An antibody Fv against the UPF0235 protein DCR71_04990

A glutamate stood out among the leucines and isoleucines of a helix near the C-terminus of DCR71_04990, a UPF0235 protein from Dehalococcoidia. This helix and the segments around it formed the site addressed by an antibody Fv. All structures and binding outcomes described here came from computation, and none was measured.

Target sequence: MPLDLQNTDESHAKIAVQITPSASKNEVIGMQNDVLRIKISAPPVKGKANKELIDYLSHLLGISKDRLDIIKGHTSKNKLISIEGLSKISVLEKILSDTTR

Starting design: VH: QVQLVQSGAEVKKPGSSVKVSCKASGGNFRKDPFSWVRQAPGQGLEWMGGIQLLLGMTNYAQKFQGRVTITADESTSTAYMELSSLRSEDTAVYYCARGQYVKDEDTGPVSSMTDIWGQGTTVTVSS VL: QSALTQPASVSASPGQSITISCTGTSSEIGNNDRISWYQQHPGKAPKLLIFDVSKRPSGVSHRFSGSKSGNTASLTISGLQAEDEADYYCASRLSLVTTVFGTGTKVTVL

The prefixes H: and L: mark the antibody's heavy and light chains, each numbered sequentially, and target residues carry no prefix. At the start, H:S112 hydrogen-bonded to the glutamate, E93, and L:R34 formed a salt bridge with it. Apolar side chains of the binder covered M31, I89, L92 and L96. Each mutant was made from the best design so far and compared with it.

1. L:R93I, in CDR-L3, gave a large predicted loss. The arginine had only grazed I89 and E93, yet the mutant could not be placed on the target with confidence. Such light contacts did not explain the result, although isoleucine, which branches next to the backbone, may have suited the loop poorly. The starting design was kept.

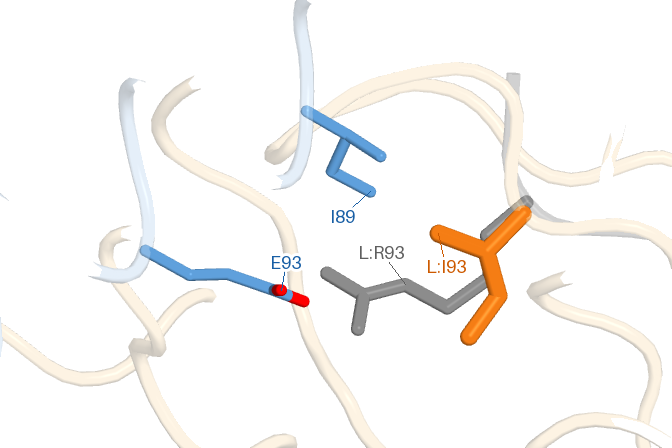
L:R93I overlaid on the earlier pose near I89 and E93, with the old side chain gray, the new one orange and target residues blue. In every panel, a dashed line is a polar contact in that particular model; the text counts only contacts that most of the models share.

2. With H:L54N and H:S112T, the modelled interface deteriorated sharply. In CDR-H2, the leucine had lain against L96, whereas asparagine hydrogen-bonded to T100. In CDR-H3, threonine kept a hydrogen bond to E93 but lacked the serine's backbone bond and packing there. The binder shifted, and H:Q52 also left L96. Uncovering that apolar side chain may have been costly, but the swaps were not tested separately. Both were dropped.

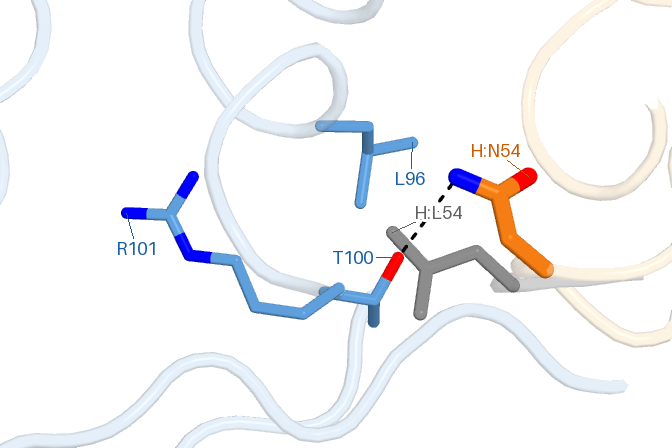
H:L54N with target residues L96, T100 and R101.

3. The CDR-H3 swaps H:Q100R and H:T107S were predicted to be helpful. Neither position touched the target consistently before or after, so direct contacts offered no explanation. An effect on the loop's conformation was possible. The pair was carried forward.

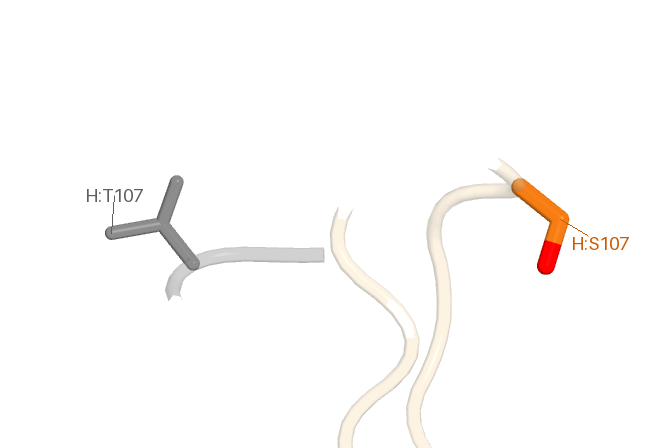
H:T107S, with the old binder overlaid on the new pose and no target residue near enough to draw.

4. L:N31A with L:L96I brought a predicted gain. Alanine in CDR-L1 gave up only a faint contact with E10. In CDR-L3, isoleucine stayed on L92 and L96 but traded I89 for E93, against which L:R34 now packed too. The branched side chain may have fitted the helix face better, though neither swap could be credited alone. This mutant became the best design so far.

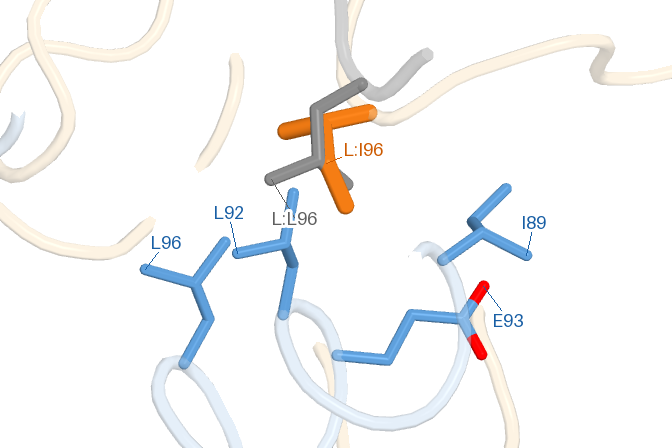
L:L96I with target residues I89, L92, E93 and L96.

5. H:S107N and H:G108D were predicted to be harmless, with no clear benefit. The serine's packing on G62 and the glycine's backbone hydrogen bond to K94 disappeared, as did bonds from H:K103 to S97 and H:D106 to T99. These contacts around the tip of CDR-H3 seemed to contribute little. The swaps were not retained.

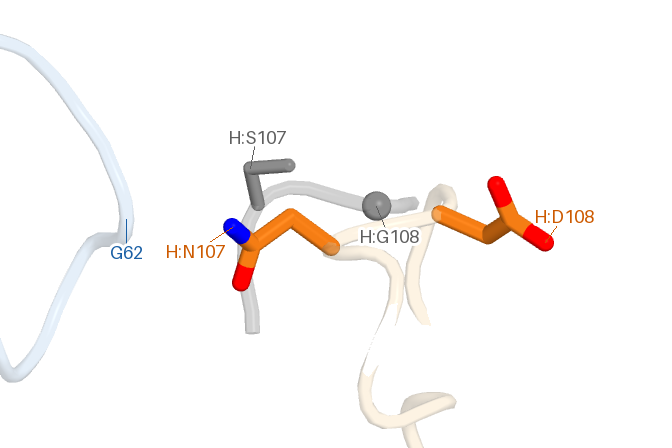
H:S107N and H:G108D near target residue G62.

6. H:R30F combined with H:Q52V was expected to hurt. Phenylalanine in CDR-H1 merely brushed I29, as arginine had, and valine in CDR-H2 still met L96. Elsewhere, H:K31 and H:L54 gained bonds to the target backbone, but CDR-H3 lost the backbone bond from H:Y101 to D98, the packing of H:V102 on T100 and the bond from H:K103 to S97. A looser hold on the target's tail may have outweighed the additions. Neither swap was kept.

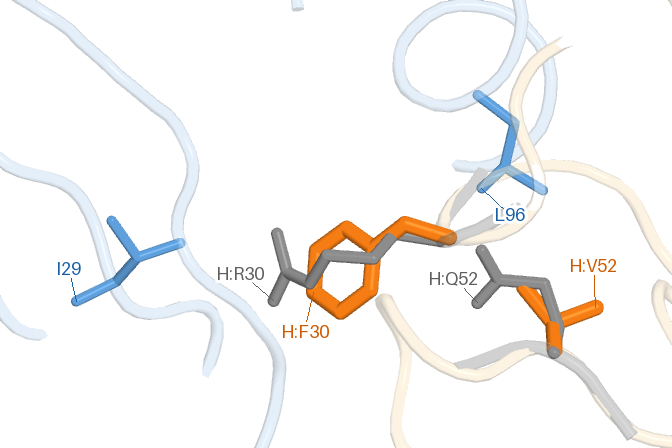
H:Q52V and H:R30F with target residues I29 and L96.

7. H:D106S left the modelled interface essentially unchanged. The aspartate in CDR-H3 had hydrogen-bonded to T99, while serine only skimmed L61, G62 and T99. Both the bond and the negative charge appeared dispensable, but with nothing gained the aspartate stayed.

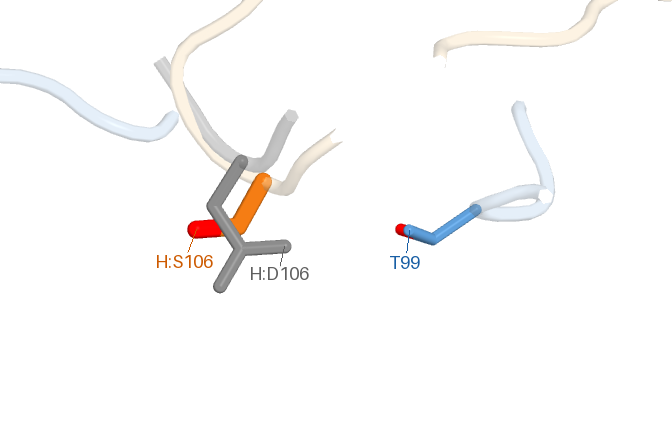
H:D106S beside target residue T99.

8. H:L55I, in CDR-H2, produced a predicted loss. Isoleucine occupied the same apolar patch as leucine, formed by M31, L92 and L96, but nearby H:M57 lost its packing on M31. Since the two side chains are isomers, the patch probably discriminated by shape. Leucine was retained.

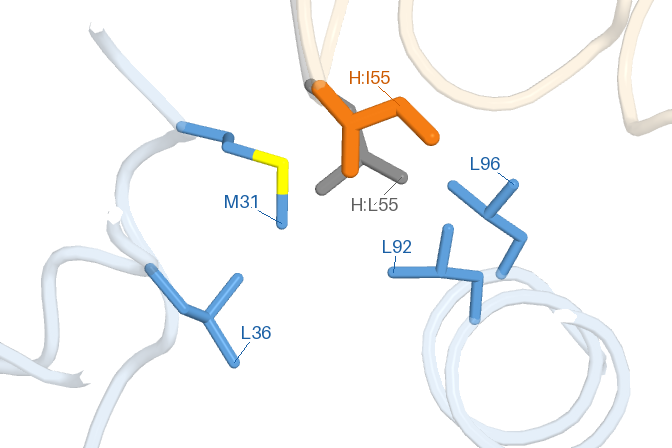
H:L55I among target residues M31, L36, L92 and L96.

9. H:R30L together with H:V102H was predicted to be very harmful. Position H:30 remained marginal, grazing R101 instead of I29. Valine in CDR-H3 had rested on T100, but the larger, more polar histidine found no lasting partner. The binder moved, H:K31 lost its salt bridge with D98, and the bonds from H:Y101 to D98 and H:K103 to S97 broke. New contacts with T99 apparently could not make up for this disturbance along the tail, and the mutant was discarded.

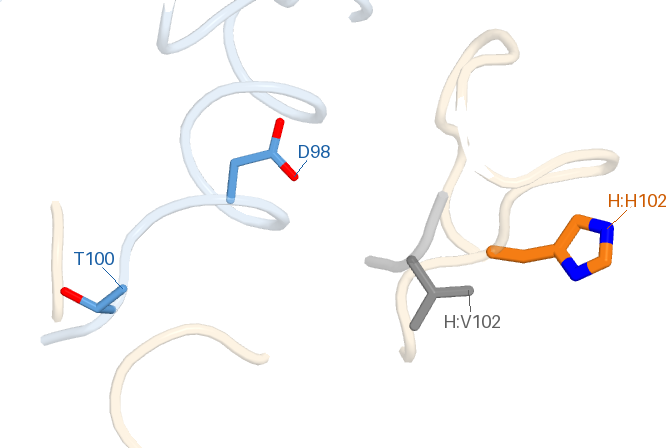
H:V102H with target residues D98 and T100.

10. After H:Y101R, the modelled interface deteriorated. The tyrosine in CDR-H3 had spanned E93, L96 and S97. Arginine preserved the backbone bond to D98 and added a salt bridge with E93, but no longer covered L96, and other residues of the loop lost hydrogen bonds to K94, S97 and T100. The extra charge pair seemed a poor exchange for the ring's broad packing, so tyrosine remained.

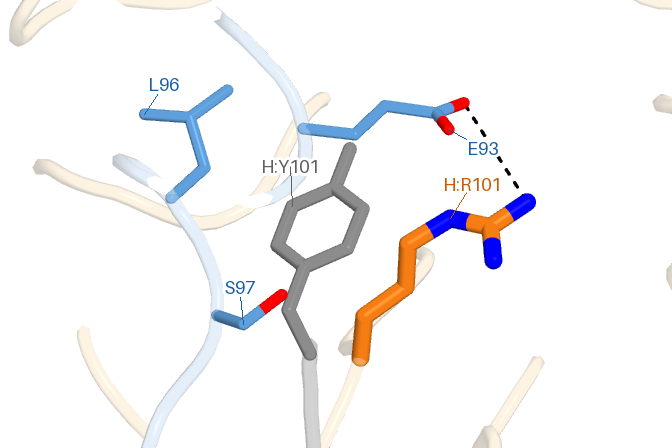
H:Y101R with target residues E93, L96 and S97.

11. H:L55A and H:S107E were expected to hurt severely. No reliable pose emerged, so the new contacts could not be read. Alanine was probably too short to fill leucine's place among M31, L92 and L96, although the glutamate, replacing a serine that had touched G62, may have contributed. Both were set aside.

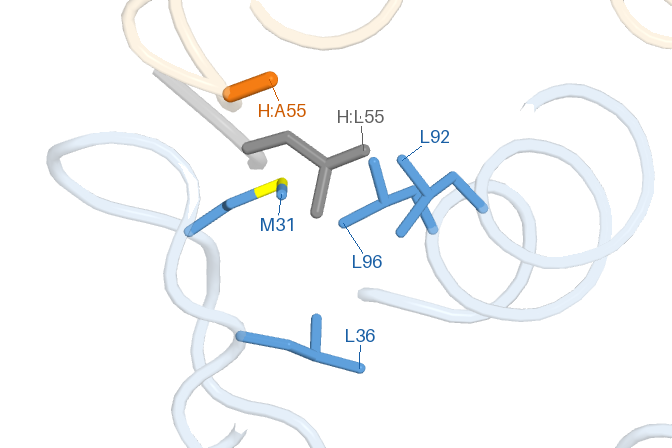
H:L55A among target residues M31, L36, L92 and L96.

12. With L:R93L, the modelled interface improved. The arginine had by now formed a salt bridge with E93; leucine gave this up and hydrogen-bonded to N7 through its backbone. L:I96 reached I89 and H:K31 bonded to the backbone of S97, while L:R34 left I89 and S90, and H:V110 left E93. With L:R34 already pairing with E93, a second arginine was perhaps unnecessary. The contrast with isoleucine in the first mutant suggested that shape mattered, though the surrounding design had also changed. The swap was carried forward.

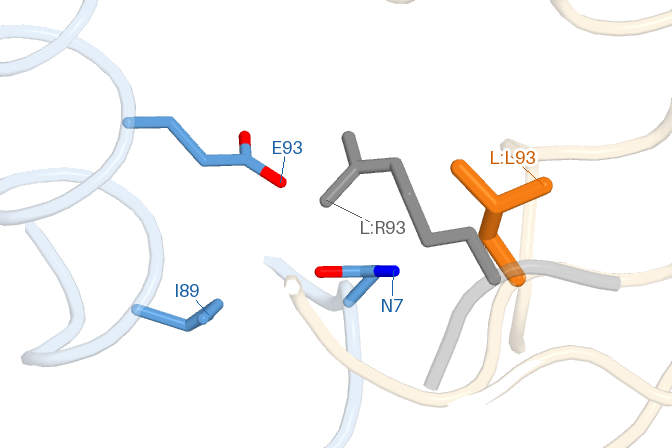
L:R93L with target residues N7, I89 and E93.

13. H:L55M plus H:Y101E led to a large predicted loss. The complex could not be modelled with confidence. Flexible methionine replaced the leucine on M31, L92 and L96, while glutamate removed the ring and may have put a negative charge near E93 and D98. Either change could have been responsible, and neither was adopted.

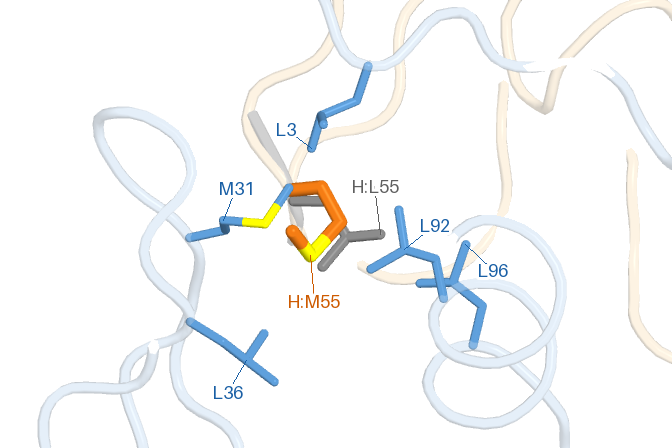
H:L55M overlaid on the earlier pose near target residues M31, L36, L92 and L96.

14. H:Y101V with L:L93Q was predicted to be strongly harmful. Valine held on to L96, S97 and the backbone of D98 but fell short of E93. Glutamine lost the bond to N7, and L:I96 came away from I89 and L92. Despite new contacts with G30, L60 and E93 elsewhere, thinner packing along the helix was a plausible cause. The best design so far stood.

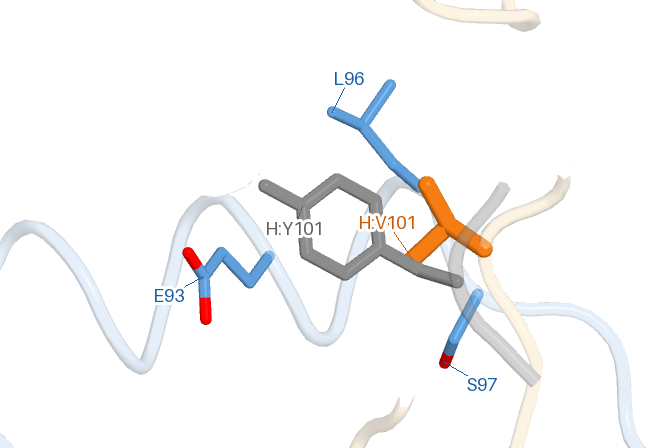
H:Y101V with target residues E93, L96 and S97.

15. H:D106S, now in the design carrying L:R93L, gave neither a predicted gain nor a loss. Serine again exchanged the hydrogen bond to T99 for glancing contacts with L61, G62 and T99, supporting the view that this bond mattered little. The aspartate was kept.

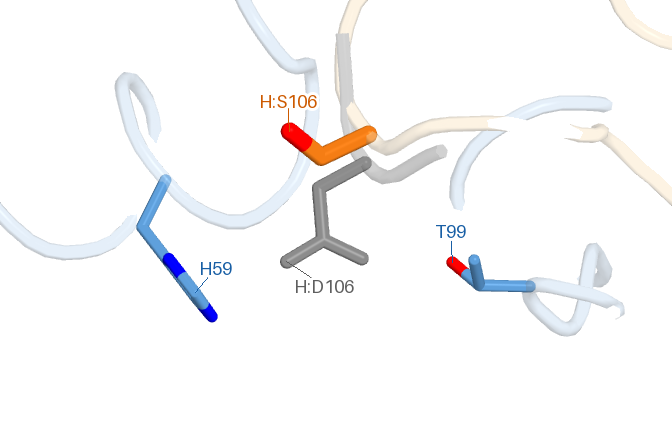
H:D106S with target residues H59 and T99.

The best design overall was the twelfth mutant, which carried H:Q100R, H:T107S, L:N31A, L:R93L and L:L96I. Its interface was modelled with confidence and was predicted to be far better than the starting one.

Final design: VH: QVQLVQSGAEVKKPGSSVKVSCKASGGNFRKDPFSWVRQAPGQGLEWMGGIQLLLGMTNYAQKFQGRVTITADESTSTAYMELSSLRSEDTAVYYCARGRYVKDEDSGPVSSMTDIWGQGTTVTVSS VL: QSALTQPASVSASPGQSITISCTGTSSEIGANDRISWYQQHPGKAPKLLIFDVSKRPSGVSHRFSGSKSGNTASLTISGLQAEDEADYYCASLLSIVTTVFGTGTKVTVL

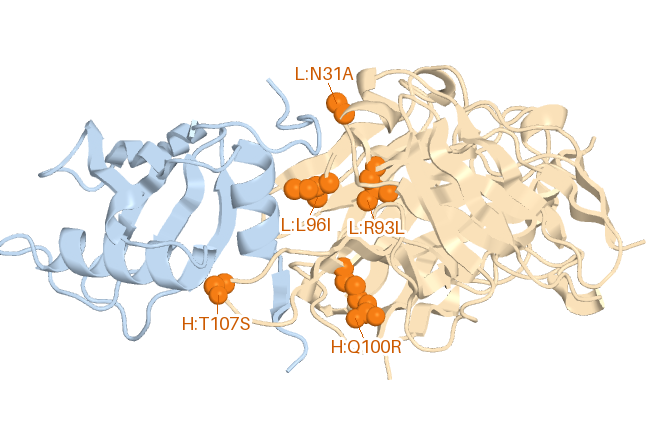
The final complex, with the target pale blue, the binder pale orange and side chains that differ from the start as orange spheres.

The predictions favored well-fitted apolar cover for I29, M31, I89, L92 and L96, supplied by leucines at H:54 and H:55 and isoleucine at L:96. They favored tyrosine at H:101, broad enough to span E93, L96 and S97, and leucine at L:93. In the best design, E93 paired with L:R34, while H:K31, H:Y101, H:V102 and H:K103 held the tail from S97 to T100 through a salt bridge, hydrogen bonds and packing. Positions H:106 to H:108 tolerated some polar swaps. The changes to avoid, by these predictions, were reshaping H:L55, placing isoleucine at L:93, trading packing on L96 for a polar bond, and loosening CDR-H3 from the tail.